Designing a minibinder against a streptococcal NAD(P)-binding protein

The target is an NAD(P)-binding domain-containing protein from Streptococcus.

Target sequence: MKIKRLIFISSVGSLNEVTQPFSRIALAAFKKLNPGYIEMHQRLVKVIESSDFDYTIIRPGSLINADKIAYSITHRDEPFKGLFVSRKSVADFVVNIIKSPNSYIQENIGLAE

Starting binder: EEEEEEEEEKEKKLKEILKLVSKAGPSMNFNPEKESDEEMSKRLEKALDKYSNNPEKYLEKLEDDDEEEIKKLYKKFFGNLQKPIVILV

Here is the predicted structure of the unmutated complex.
Amino acid sequence: MKIKRLIFISSVGSLNEVTQPFSRIALAAFKKLNPGYIEMHQRLVKVIESSDFDYTIIRPGSLINADKIAYSITHRDEPFKGLFVSRKSVADFVVNIIKSPNSYIQENIGLAE
Amino acid sequence: EEEEEEEEEKEKKLKEILKLVSKAGPSMNFNPEKESDEEMSKRLEKALDKYSNNPEKYLEKLEDDDEEEIKKLYKKFFGNLQKPIVILV
């Protein structure tokens, strides 16, 4: 086997997991202005989740640049928790998975505060 | 033989995934035996910044008669969404 782990960084909205009314309106506006963007994420999620790879999918919220590492975890079948996440937090989460390769195997994780 | 068929199917699936992601973002190979945690984190942080959505570009696509309320909601909640990144270890 050529690879031990596959980590896919996707985006909030790829699982129909946004349930708050104002967030749903904003997402609808995003989809109108960016046709195919969310669908591309959805297609990749489907292909990866149909595989036998030791994968982890991460769905970060709206990205910010901050020194703080802070987030809540949303599991695949939960409404998305939070709104923003720092790029440093996403990088930290990924590095932790690389260093603990049995963590979050075949899971799809939302990441925001 | 059965193991060989599973490996061929995995290779085909990996090529499909890499082809799809290449339309929008990078594929990155990480090796924790050759890279420190700090090196990996820095390299990924740069990629997350480079391949994030740019809200100013999307706002330029709106016509003058589009609702300002829609533009505000879009920018506030989803202006900086992540483009796909695949990381292989």

All structures and binding outcomes here are computational predictions, not measurements.

Candidate 1. The binder receives E7->Y, I17->V and L20->M. E7 grazes target K2, I17 rests on target V47, I48 and F53, and L20 meets target L44. Predicted affinity is essentially unchanged, so the starting binder remains the current lead. Y7 lies against target K2 while V17 and M20 share target V47, suggesting that this helix tolerates some repacking.

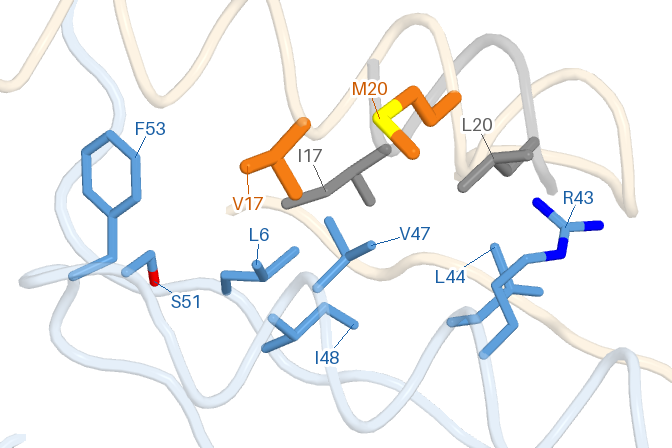
I17->V and L20->M near target L44, V47, I48 and F53, with old side chains gray, new ones orange and target residues blue. The close-ups each come from a single predicted structure, whose polar contacts are dashed; the text counts only contacts that most of the models share.

Candidate 2. L44->Y alters a binder leucine touching target I9, A91 and V94, while I85->L and I87->V alter a strand paired with the target backbone at I9 and I7. Predicted affinity decreases sharply. No reliable bound arrangement emerges, so contacts cannot explain the loss.

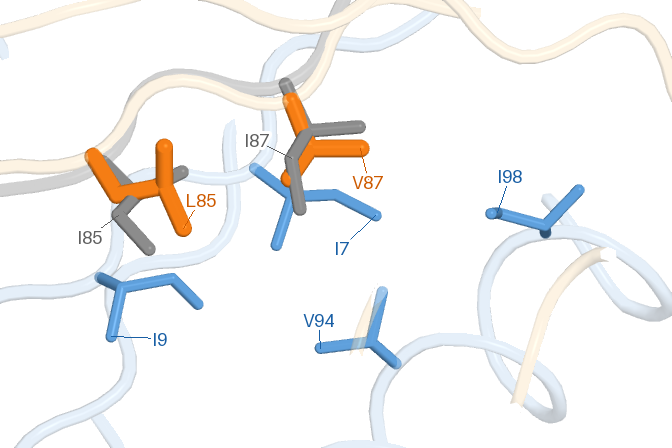
I85->L and I87->V beside target I7, I9, V94 and I98.

Candidate 3. The edits are L14->I, L73->M and I87->V. On the target, L14 touches I3 and F53, L73 touches A26, and I87 touches I7 and I9. Expected affinity holds steady. V87 loses target I9 but keeps its backbone hydrogen bond, which may be why a shorter side chain suffices.

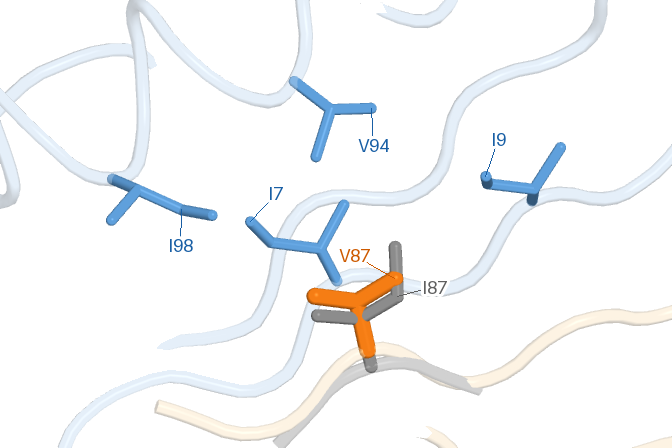
I87->V with target I7, I9, V94 and I98.

Candidate 4. L44->M alone replaces the binder leucine lying against target I9, A91 and V94. The prediction shows little change in affinity. Methionine, flexible and similarly nonpolar, reaches the same residues and apparently does the same job.

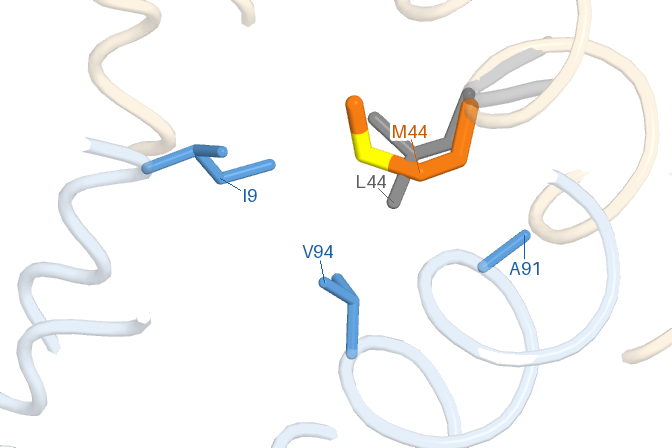
L44->M facing target I9, A91 and V94.

Candidate 5. L48->P changes a helical residue that contacts target I9, R87, V90 and A91 and hydrogen-bonds to R87 through its backbone. The edit is expected to reduce affinity greatly, and the binder cannot be placed with confidence. Proline lacks the amide hydrogen a helix uses, so it probably distorts this segment besides removing leucine's packing.

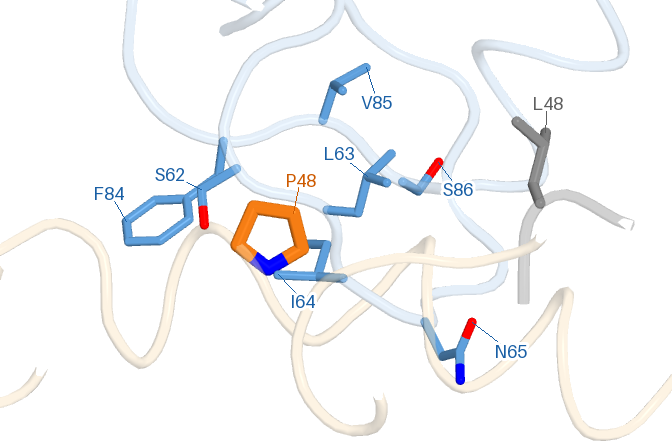
L48->P overlaid on the current lead's pose, near target L63, N65 and F84.

Candidate 6. L14->F, V21->I and L73->R change residues that touch, respectively, target I3 and F53, target L44, and target A26. Predicted affinity stays about level. I21 additionally reaches target L6, F8 and I48, whereas R73 finds no stable partner, so a gain and a loss may cancel.

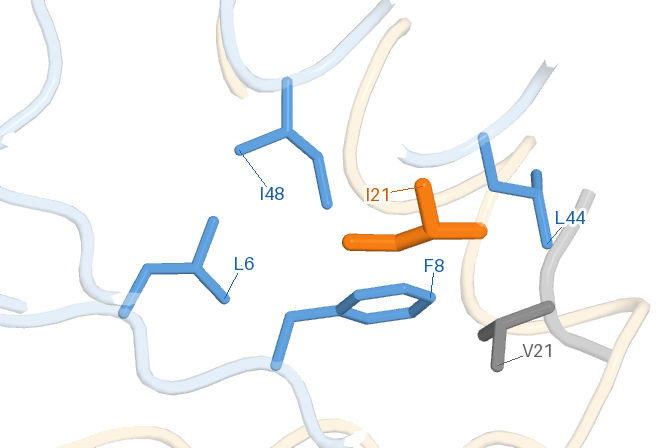
V21->I among target L6, F8, L44 and I48.

Candidate 7. L14->Q, L44->Y and L88->F replace leucines covering target I3 and F53; I9, A91 and V94; and I3 and L6, respectively. Predicted affinity decreases. Q14 loses target I3, and binder L48 and N80 lose backbone hydrogen bonds to the target. Glutamine may be too polar for its patch, or the new rings may displace their neighbors.

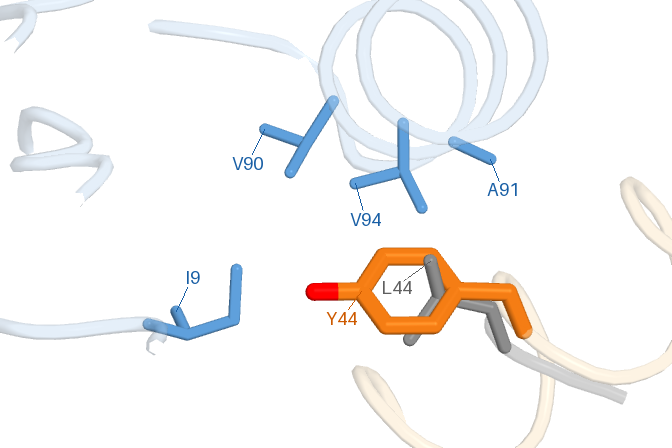
L44->Y against target I9, V90, A91 and V94.

Candidate 8. I17->V is combined with K23->D and E45->P. I17 touches target V47, I48 and F53, K23 sits near the like-charged target R43, and E45 meets target R87 and K88. A large decrease in affinity is predicted, with no dependable pose. Since candidate 1 tolerates V17, another helical proline is a plausible cause, although D23 cannot be excluded.

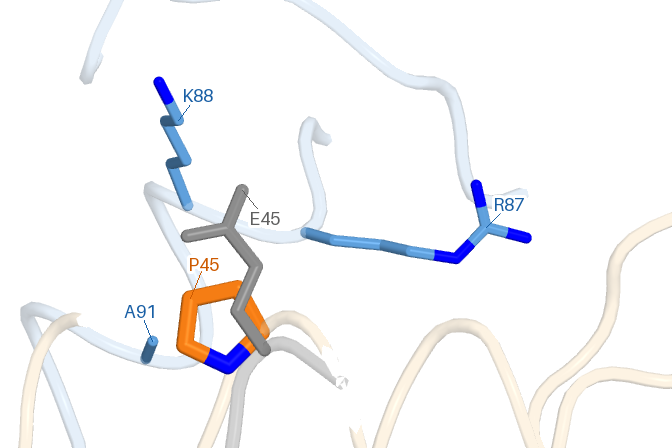
E45->P near target R87, K88 and A91.

Candidate 9. D37->Y replaces an aspartate that touches target V95 and forms a salt bridge with target K99. Computed affinity hardly moves. The tyrosine keeps the V95 contact and hydrogen-bonds to target D92, perhaps compensating for the lost bridge.

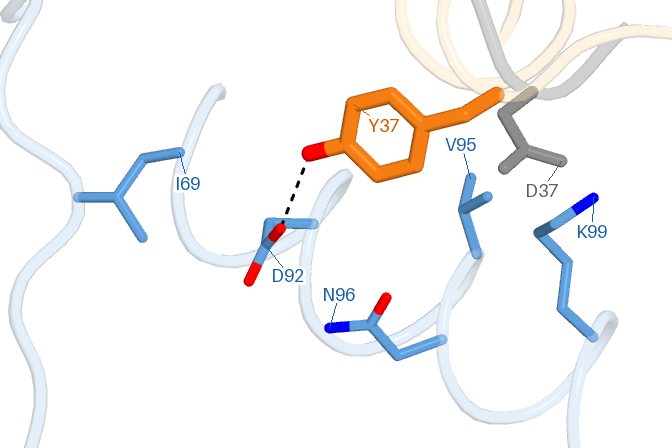
D37->Y beside target D92, V95 and K99.

Candidate 10. L44->Y, at the target A91 and V94 patch, joins F78->L and Q82->H. F78 spans target V12, S23, A26, L27 and F30; Q82 touches target L63 and makes backbone hydrogen bonds to target Y37 and H41. Together the edits are expected to reduce affinity. H82 gains target I9 and S10 but loses H41, and L78 gives up the phenylalanine's whole patch, a likely contributor.

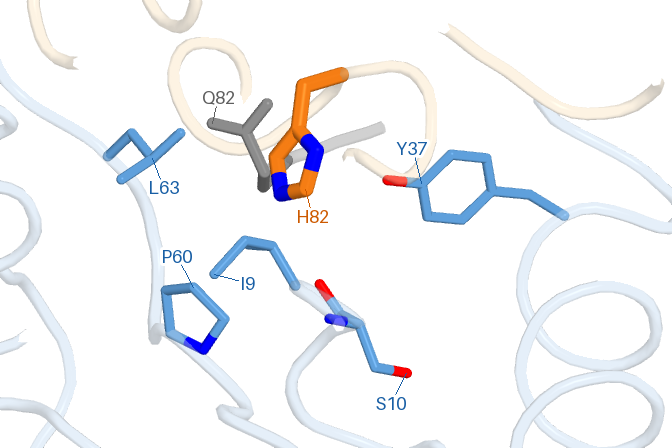
Q82->H near target I9, S10, Y37 and L63.

Candidate 11. Q82->P alone edits that loop glutamine beside target L63, Y37 and H41. Predicted affinity increases greatly, and this design becomes the current lead. P82 keeps the backbone hydrogen bonds and nestles against target I9, S11, P60 and L63. Its compact ring probably fills this recess while holding the loop in a suitable shape.

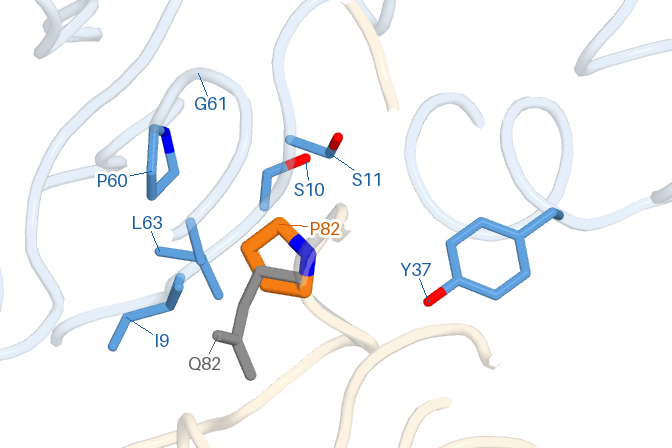
Q82->P among target I9, S11, Y37, P60 and L63.

Candidate 12. F78->L, L81->G and P82->A are applied to the new lead. F78 covers the patch around target A26, L81 touches target V12, F30 and S62, and P82 occupies its recess. Predicted affinity decreases. L78 retains only target F30 from that patch, and G81 and A82 merely brush target Y37, suggesting that the loop needs its nonpolar bulk.

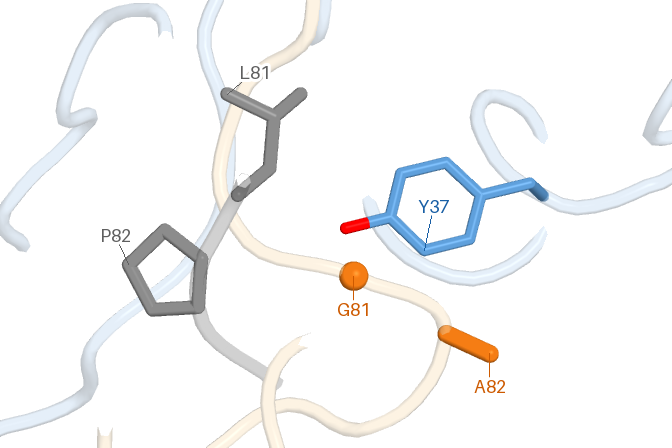
P82->A and L81->G near target Y37, with the earlier binder overlaid on the new pose.

Candidate 13. The edits are D49->N, S52->D and P82->E. D49 forms a salt bridge with target R87, S52 lightly touches target Y37, L63 and R87, and P82 sits against target I9, S11, P60 and L63. Modelled affinity decreases steeply. E82 takes over the bridge but keeps only L63 of proline's packing partners. A charge probably suits the recess poorly, though the other edits may contribute.

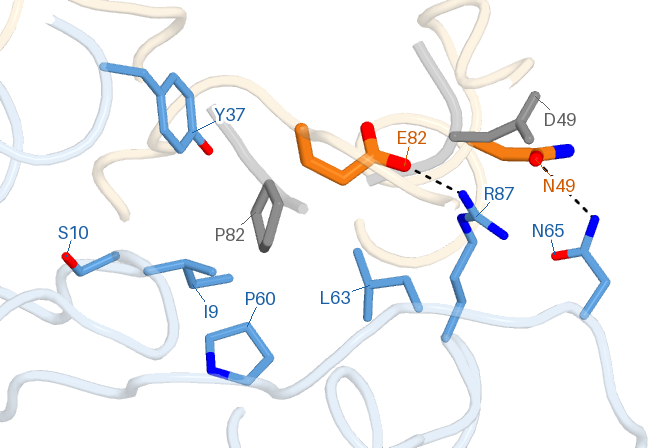
P82->E and D49->N with target Y37, L63, N65 and R87.

Candidate 14. E7->D shortens a binder residue with no persistent target contact. No appreciable change in affinity is expected. D7 only grazes target K2, consistent with a peripheral position.

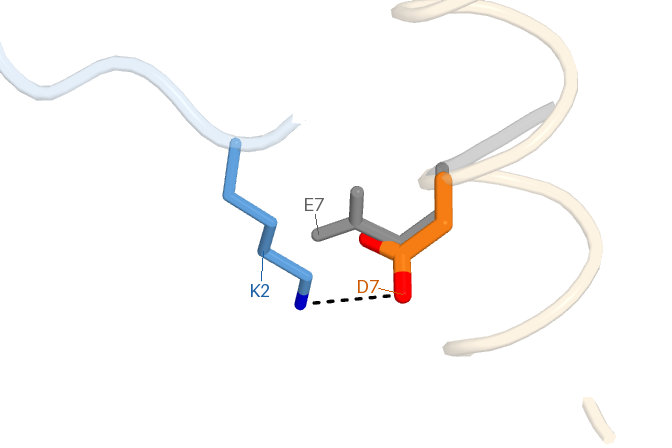
E7->D near target K2.

Candidate 15. L14->F, D37->E and F78->L come together. L14 touches target M1, I3 and F53, D37 pairs with target K99, and F78 covers its patch around target A26. The combination is expected to reduce affinity. E37 preserves the salt bridge, but F14 loses target M1 and L78 loses target V12 and S23, so either nonpolar edit could be responsible.

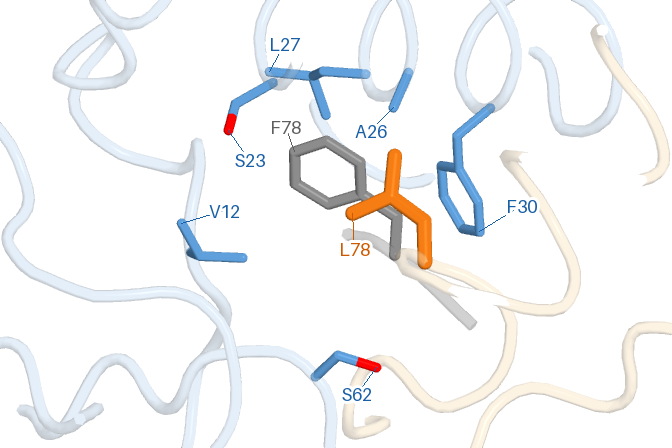
F78->L with target V12, S23, A26, L27 and F30.

Candidate 16. L14->F by itself replaces the leucine on target M1, I3 and F53. Predicted affinity decreases. F14 loses target M1, and binder K13 loses its hydrogen bond to target S50, as though the ring shifts the helix. Candidate 6 tolerates the same edit, so its cost apparently depends on the surrounding sequence.

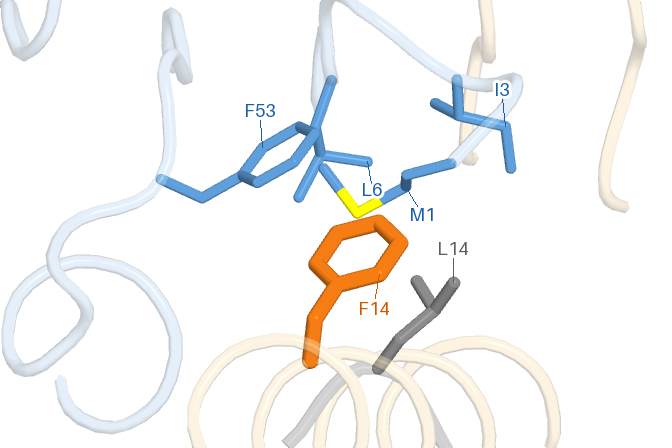
L14->F beside target M1, I3, L6 and F53.

Candidate 17. The binder receives F30->L, S41->R and Y74->L. Its F30 touches target I98, S41 skims target A91, D92 and V95, and Y74 rests on target F30. These edits are expected to enhance affinity, and all are carried forward. L30 keeps target I98, R41 forms a salt bridge with target D92, and L74 covers target A26, A29 and F30. Charge pairing and broader packing could both help, but neither is tested alone.

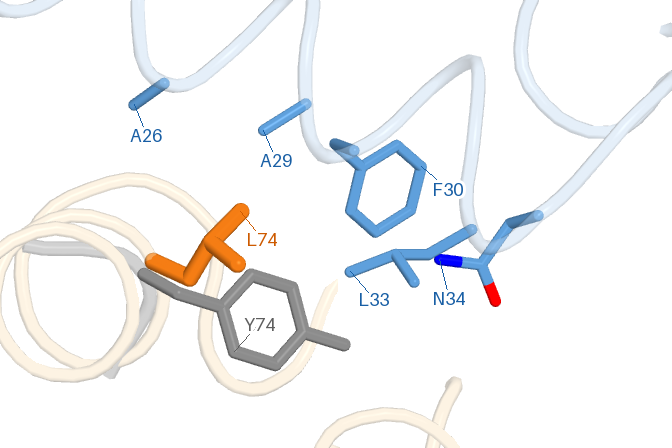
Y74->L against target A26, A29 and F30.

The best design overall is candidate 17, which carries F30->L, S41->R, Y74->L and Q82->P. Its interface is confidently modelled, and its predicted affinity is far above that of the starting binder.

Final binder: EEEEEEEEEKEKKLKEILKLVSKAGPSMNLNPEKESDEEMRKRLEKALDKYSNNPEKYLEKLEDDDEEEIKKLLKKFFGNLPKPIVILV

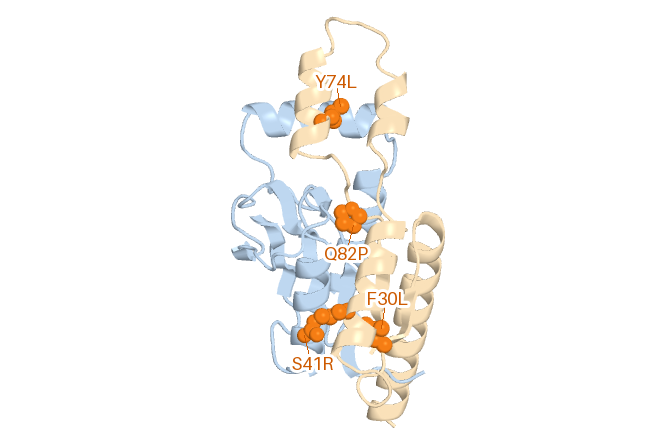
The final complex, with the target pale blue, the binder pale orange and side chains that differ from the start as orange spheres.

The predictions favor a binder whose strand at 85 to 89 pairs with the target backbone between K4 and I9, flanked by nonpolar helix faces. The clearest preference is proline at binder position 82, against target I9, S11, P60 and L63. Leucine is favored at binder 14 and 48, and leucine or methionine at 44. Combined edits also point to phenylalanine at 78, leucine at 74 and 81, and arginine at 41 opposite target D92, while binder 7 and 37 accept the alternatives tried.

The predictions disfavor proline in the binder helix at 48 and probably 45, and phenylalanine at 14 once P82 is present. Less certainly, because these edits never appear alone, they disfavor tyrosine at 44, smaller side chains at 78 and 81, and alanine or glutamate at 82.